User: How can a nanobody grip a site where acidic side chains, which are costly to strip of water, lie among hydrophobic ones? The target is a DUF3859 domain-containing protein from unclassified Parabacteroides, and both chains are numbered sequentially.

Target sequence: MPKIAPVFSIKSYGLYTAWDRGSKDLPKIIKHTLDIPAELGVEFGFILSVKKGKGEILEYCIDHPPFCDEDGKVMPPFVGTYFVNSNDFEFFLGDTIWEPADDKRGTWTLVVSYKGKEVARKCFNIF

Starting nanobody: DVQLQASGGGSVQAGGSLRLSCVASQNISIFRFMGWYRQVPGSQRERVALIYTGGTKYAGSVEGRFTISRDNAKNSIYLQMNNLKPEDSAVYYCRAQRYLSYWGQGTQVTVSS

Here is the predicted structure of the unmutated complex.
Amino acid sequence: MPKIAPVFSIKSYGLYTAWDRGSKDLPKIIKHTLDIPAELGVEFGFILSVKKGKGEILEYCIDHPPFCDEDGKVMPPFVGTYFVNSNDFEFFLGDTIWEPADDKRGTWTLVVSYKGKEVARKCFNIF
Amino acid sequence: DVQLQASGGGSVQAGGSLRLSCVASQNISIFRFMGWYRQVPGSQRERVALIYTGGTKYAGSVEGRFTISRDNAKNSIYLQMNNLKPEDSAVYYCRAQRYLSYWGQGTQVTVSS
Repeated sequence: MPKIAPVFSIKSYGLYTAWDRGSKDLPKIIKHTLDIPAELGVEFGFILSVKKGKGEILEYCIDHPPFCDEDGKVMPPFVGTYFVNSNDFEFFLGDTIWEPADDKRGTWTLVVSYKGKEVARKCFNIF
Repeated sequence: DVQLQASGGGSVQAGGSLRLSCVASQNISIFRFMGWYRQVPGSQRERVALIYTGGTKYAGSVEGRFTISRDNAKNSIYLQMNNLKPEDSAVYYCRAQRYLSYWGQGTQVTVSS
């Protein structure tokens, strides 16, 4: 039987309902958009569908404007991994606008990679 | 509305240990991070320890002596404080950050020589 590679697709993107990072329930799409208001509590990102990827590990990177931590140091891109636990898998990659809202304005680039190769990308403009 | 209740403070001799607890009124998985801060009268609150999805961060003065941990099932974070020194005496506050910061009322730690 031929090997079957995972299939990736962006199911939705834009504004979402409140994200619970620990829940198995994904946030719900409110509006498809790449233009995100810089307002406290706004949830944005995308949902990625992964077919036939059970047991695989995905890498993500969120590159963001150069806002600083409490020590005044520019924060690095947010990075991490997702473990794919089924052959019909979905996850949300995104963030919530937090105080201060003003320094979140600019381009946010959300990327998912598989074995070092980009498989999904969205660029949001926080205005 | 998020409420945080810190507890576990008290008096100990130098070299002793204490464990602080902070219980949230909501599921703590919604926060970007949680942490512990401390304050002596007349000074600004200083960050002691943070916990977030990707790891932990400590003030240099407590690294190796203090450990922050999280229990999502109990909506709680903890601060295990070992080898306490008189300069660790302060009111300790827990913090939770989502889009706003939420603060507990604080718990007093007093370390005598």

Model: It has to offer the acids polar partners while covering the nonpolar surface. All structures and binding outcomes here are predictions from modeled complexes, not measurements.

At the start, binder R32 forms a salt bridge with target D95 and rests against W98. Binder R47, K57 and R95 pair with the target's acidic D69–D71 loop. Binder Y99 lies against target L40, G41 and W98, and its backbone hydrogen-bonds to that of E99.

User: Would G54F, in the binder's CDR2, hurt binding?

Model: Yes, it's predicted to hurt. G54 has no lasting target contact, and the variant cannot be placed reliably, so contacts offer no explanation.

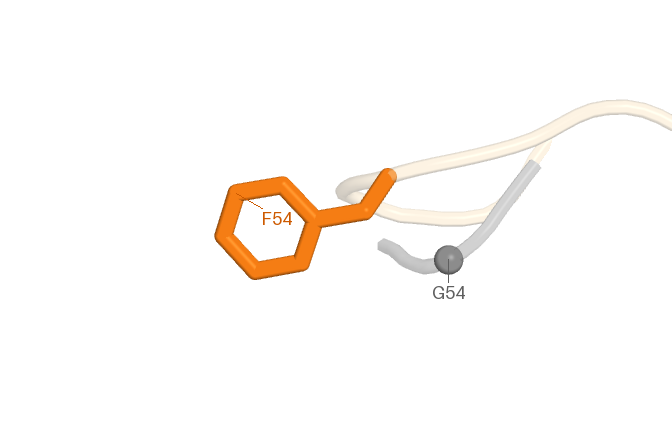
G54F, with no target residue near enough to draw; close-ups show old side chains gray, new ones orange and target residues blue. Here and below, any dashes link polar atoms that lie close in one sampled model; a bond that most other predictions lack is treated as absent in the text.

User: Assume G54F/Q97L/R98Y were introduced. Is binding predicted to drop?

Model: No, it's predicted to rise, making this the current lead. In CDR3, Q97 only grazes target W98 and E99, whereas leucine settles against both, plausibly burying nonpolar surface. Y98 gives up arginine's hydrogen bond to the target W19 backbone, and F54 stays clear of the target.

Target E70 trades its bonds to binder Y37 and R47 for packing with F33 and L50, while binder R95 gains a salt bridge to E99. No single substitution can take the credit.

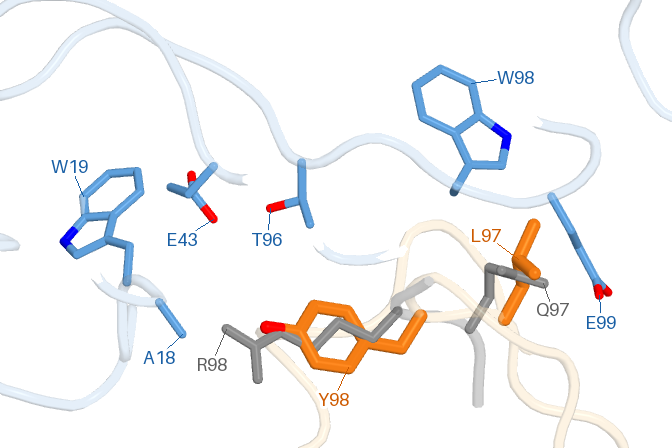
Q97L and R98Y near target W19, T96, W98 and E99.

User: Is S29H/R32V, in CDR1, worth pursuing?

Model: No, predicted binding is far worse, with no dependable pose. S29 only brushes target R21 and G22, so the likelier cause is that valine cannot replace R32's salt bridge to D95.

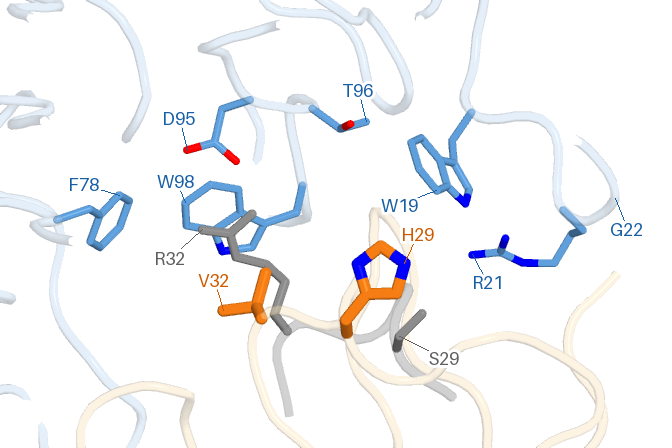
S29H and R32V near target R21, G22, D95 and W98.

User: Is S29R/L97V/Y98F predicted to be the better binder?

Model: No, far worse, and its placement is uncertain. Valine may be too short to match L97's contact with target W98 and E99, or R29 may repel target R21. Their effects cannot be separated from Y98 losing its hydroxyl.

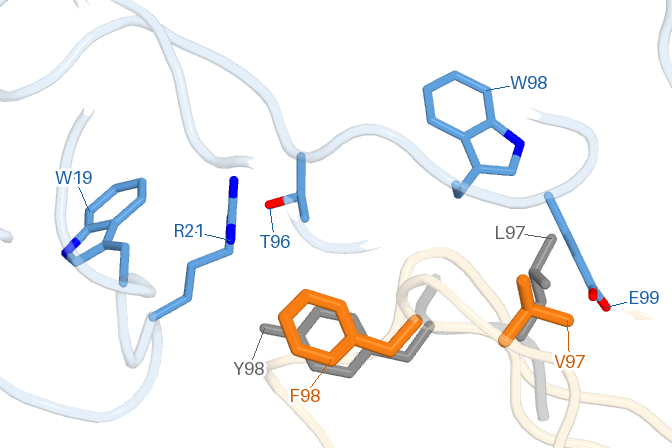
L97V and Y98F near target W19, R21, W98 and E99.

User: Is R32K/K57R expected to enhance or reduce affinity?

Model: It's expected to reduce it, although both charges are conserved. K32 still engages target D95 and W98. In CDR2, R57 keeps the salt bridge to D69 but loses the one to D71 and approaches the target's positive K73. That may outweigh new contacts from binder I30 and Y52, though K32 could contribute too.

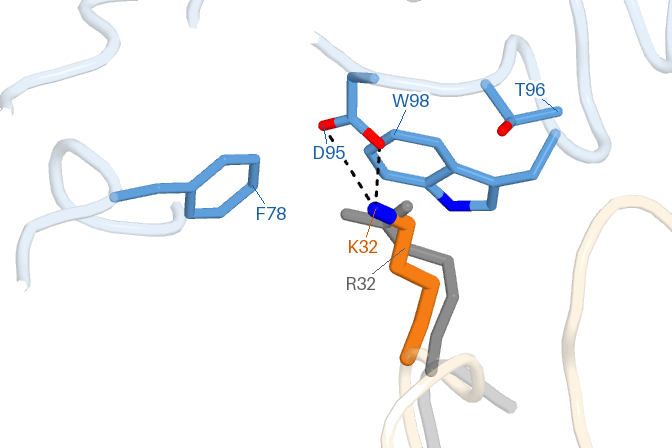
R32K near target F78, D95, T96 and W98.

User: With F33R, would the binder hold on more firmly?

Model: No, less firmly, by prediction. The CDR1 phenylalanine lies against target E70, while arginine hardly reaches it and forms no salt bridge. Binder L50 also loses E70, R95 loses E99, and R32 nears the like-charged target R21. Packing seems more useful here than another positive charge.

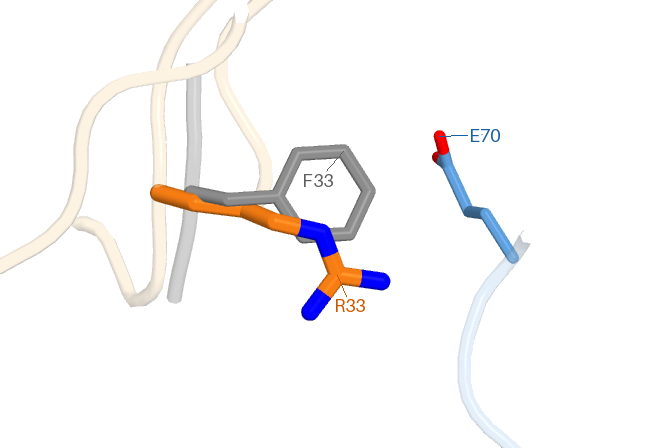
F33R beside target E70.

User: Would R32T/Y99K/S101K hurt how this binder sticks?

Model: Yes, it's predicted to hurt badly, leaving no credible pose. The step removes the salt bridge to target D95, the ring against L40, G41, T96 and W98, and the hydroxyl that bonds to E99. Any of these losses could matter.

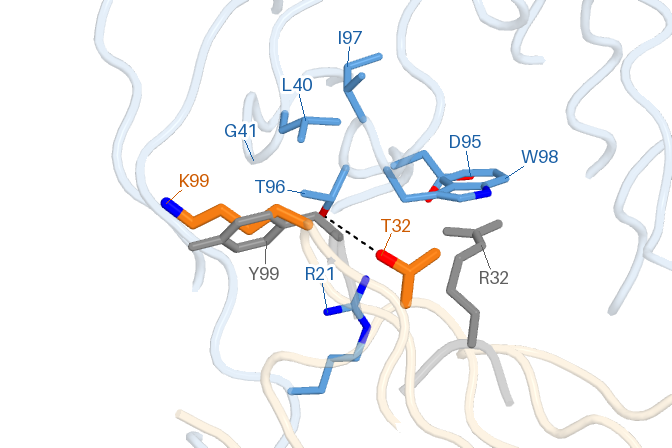
R32T and Y99K near target L40, G41, D95 and W98.

User: Assume Y52D/Y98P/S101G were introduced. Does predicted binding drop?

Model: Yes, steeply, and the complex cannot be modeled with confidence. Binder Y52 and Y98 touch the target only lightly, but aspartate brings negative charge toward target E70, and proline may distort CDR3. Glycine also lacks S101's side-chain bond to E99.

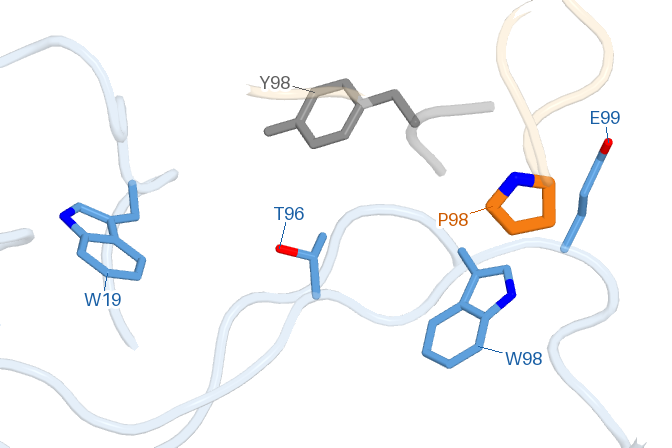
Y98P overlaid on the earlier design's pose, near target W19, T96, W98 and E99.

User: Is L100I worth pursuing?

Model: Yes, it's predicted to bind better and becomes the current lead. This CDR3 leucine rests against target L40, whereas isoleucine only skims L40 and E99, so contacts don't explain the gain. Perhaps the β-branched side chain favors an extended backbone beside Y99.

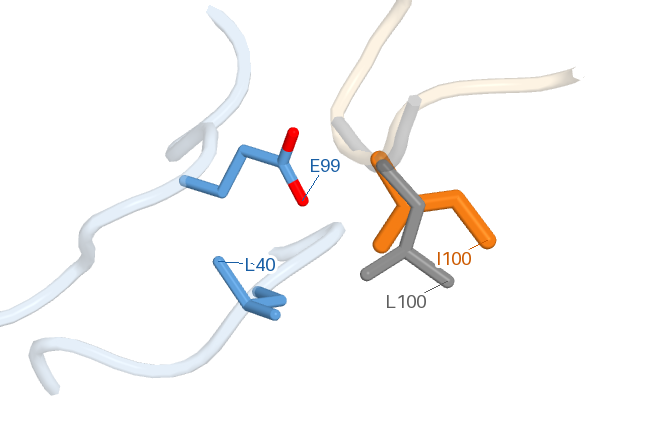
L100I near target L40 and E99.

User: Is R32F/F33S/L97V predicted to be the better binder?

Model: No, far worse, with no trustworthy pose. Phenylalanine cannot pair with target D95 as R32 does, and smaller side chains replace those resting on E70 and E99. The damage may be shared.

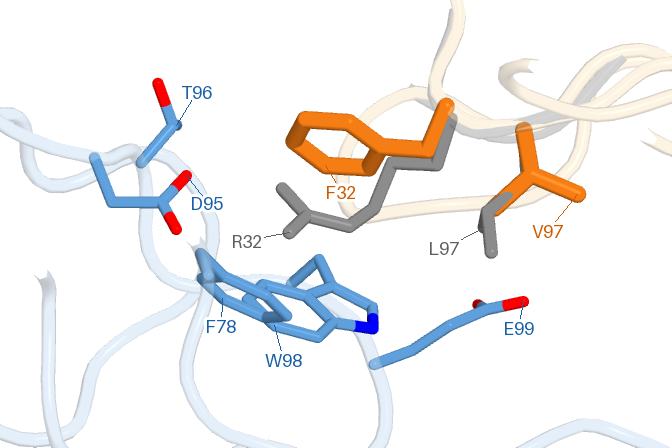
R32F and L97V overlaid on the earlier design's pose, near target D95, W98 and E99.

User: Is Y99T expected to enhance or reduce affinity?

Model: It's expected to reduce it. Threonine keeps the backbone hydrogen bond to target E99 and still meets G41, T96 and W98, but falls short of L40. The ring's longer reach probably helps in this lead.

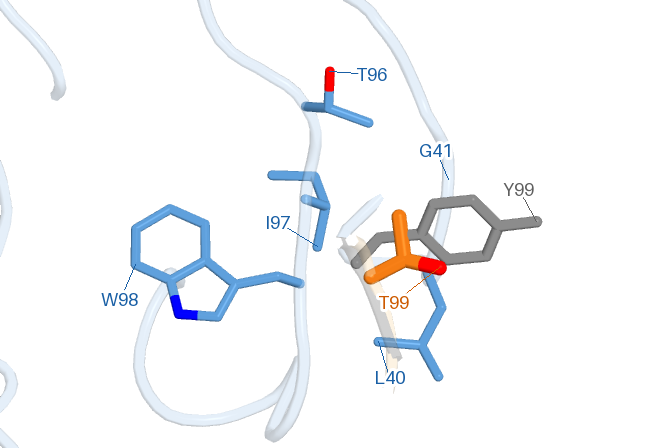
Y99T near target L40, G41, T96 and W98.

User: Would I30L/R32L/L97F give a firmer hold?

Model: No, a much weaker one is predicted, without a settled pose. Binder I30 has no stable contact to lose. Leucine at 32 again leaves target D95 unpaired, and a ring at 97 may crowd E99.

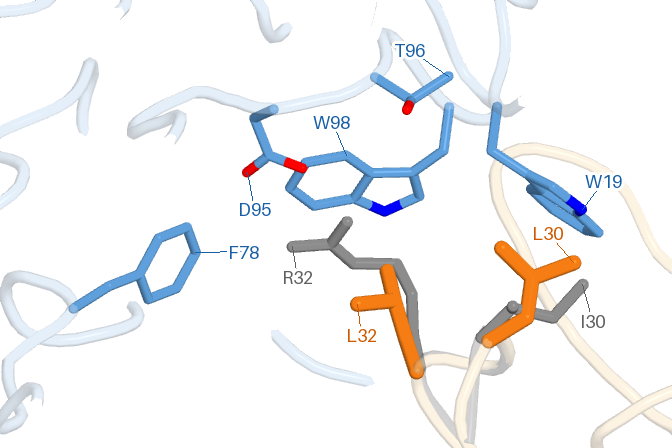
I30L and R32L overlaid on the earlier design's pose, near target W19, D95 and W98.

User: Would Y52K/K57G/Y99H hurt binding?

Model: Yes, severely, according to the prediction, and no reliable pose emerges. Glycine removes K57's salt bridges to target D69 and D71, and histidine is smaller and more polar than the tyrosine against L40 and W98. Lysine at 52, near E70, evidently doesn't compensate.

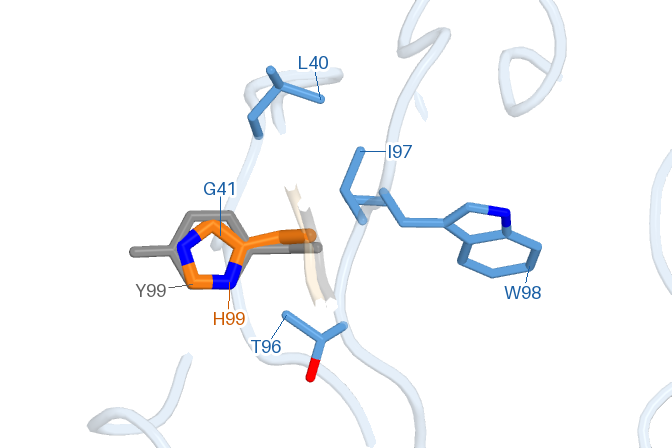
Y99H near target L40, G41, T96 and W98.

User: Assume R32H/Y98F/Y99L were introduced. Is binding predicted to drop?

Model: Yes, sharply, with the binder's position left uncertain. Histidine is short and mostly neutral, a poor stand-in for R32 at target D95. Losing the ring at 99 or the hydroxyl at 98 may add to the cost.

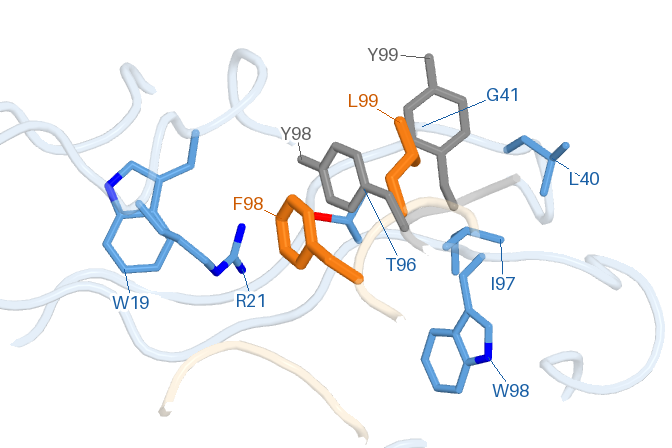
Y98F and Y99L near target W19, L40, G41 and W98.

User: Is I30D/S101T worth pursuing?

Model: Yes, predicted binding improves, and this is now the current lead. Where I30 had no lasting contact, aspartate hydrogen-bonds to the target R21 backbone, despite lying near the like-charged D20. T101 preserves serine's hydrogen bonds to E99. Binder R95 loses its salt bridge to E99, and Y99 its contact with T96. The new hydrogen bond may explain the gain, but neither substitution appears alone.

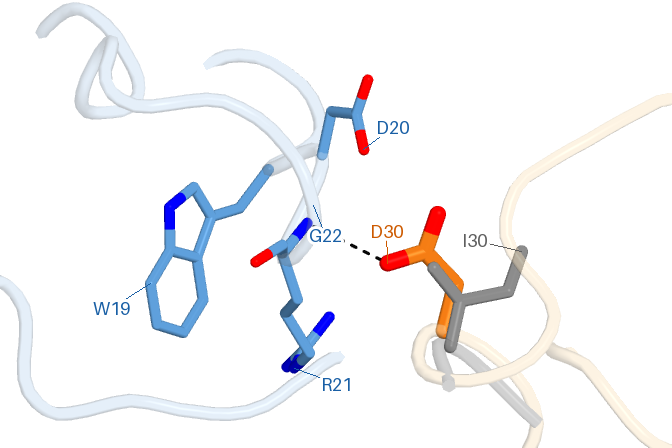
I30D near target W19, D20, R21 and G22.

User: Is S29M/T53M/Y99T predicted to be the better binder?

Model: No, it's predicted to be comparable, so the lead stands. M29 only grazes target R21, and position 53 stays out of contact. T99 loses L40 and W98 but keeps G41 and the backbone bond to E99. Binder I100 now leans on E99, which might offset that loss.

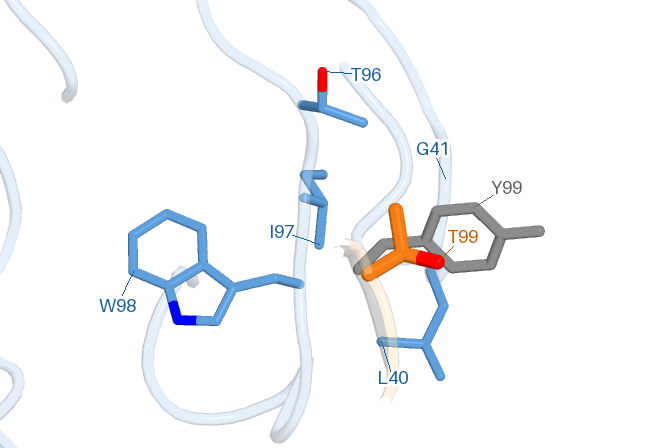
Y99T near target L40, G41, I97 and W98.

User: Is Y52D/Y99T expected to enhance or reduce affinity?

Model: It's expected to reduce it. T99 again loses target L40 and W98, this time without added contact from I100. D52 gives up tyrosine's light touch on target E70, and binder L50 loses E70 too. Repulsion from the acidic loop may contribute.

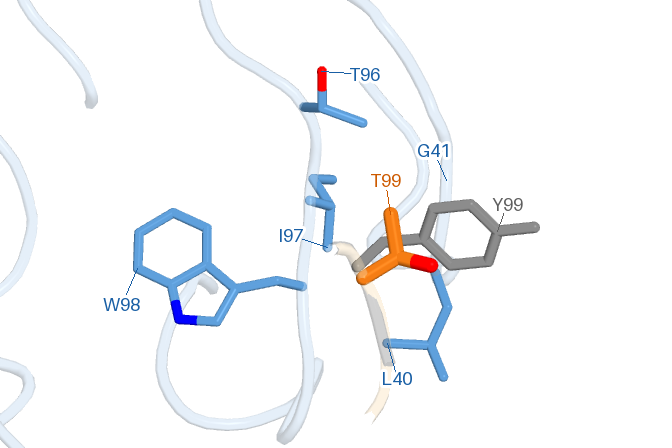
Y99T beside target L40, G41, T96 and W98.

User: Which design comes out best overall?

Model: The one carrying I30D/G54F/Q97L/R98Y/L100I/S101T. It is predicted to bind far better than the start, with moderate confidence in the modeled interface.

Its sequence: DVQLQASGGGSVQAGGSLRLSCVASQNISDFRFMGWYRQVPGSQRERVALIYTFGTKYAGSVEGRFTISRDNAKNSIYLQMNNLKPEDSAVYYCRALYYITYWGQGTQVTVSS

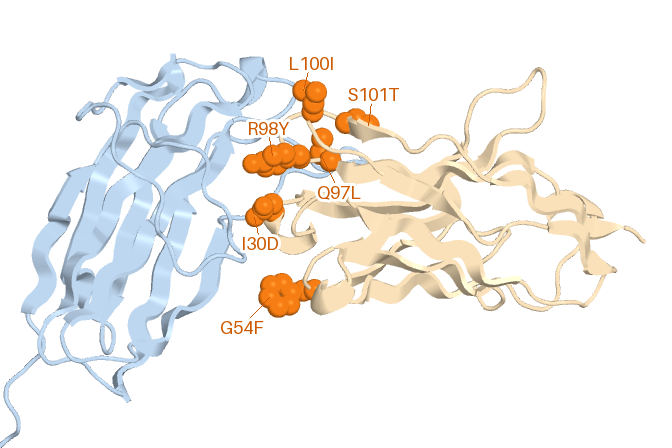
The final complex, with the target pale blue, the binder pale orange and side chains that differ from the start as orange spheres.

User: What does this target want from a binder?

Model: The predictions favor positive side chains placed to reach particular acids: binder R32 at target D95, K57 at D69 and D71, R47 at D71, and R95 at E70. Every variant replacing R32 or K57 fares worse, though each carries other substitutions.

They also favor nonpolar packing, from binder F33 and L50 against target E70, L97 against W98 and E99, and Y99 against L40, G41 and W98. The ring at 99 is preferred, although threonine is tolerated in one combination. Isoleucine is favored over leucine at 100. Hydrogen bonds complete the interface, from the backbone at 99 and a small hydroxyl side chain at 101 to target E99, and from D30 to the R21 backbone.

The predictions argue against arginine at 33 and, less directly, against an uncharged residue at 32, valine at 97 or an acid at 52. Even on this acidic surface, positive charge seems to pay only where it meets a partner.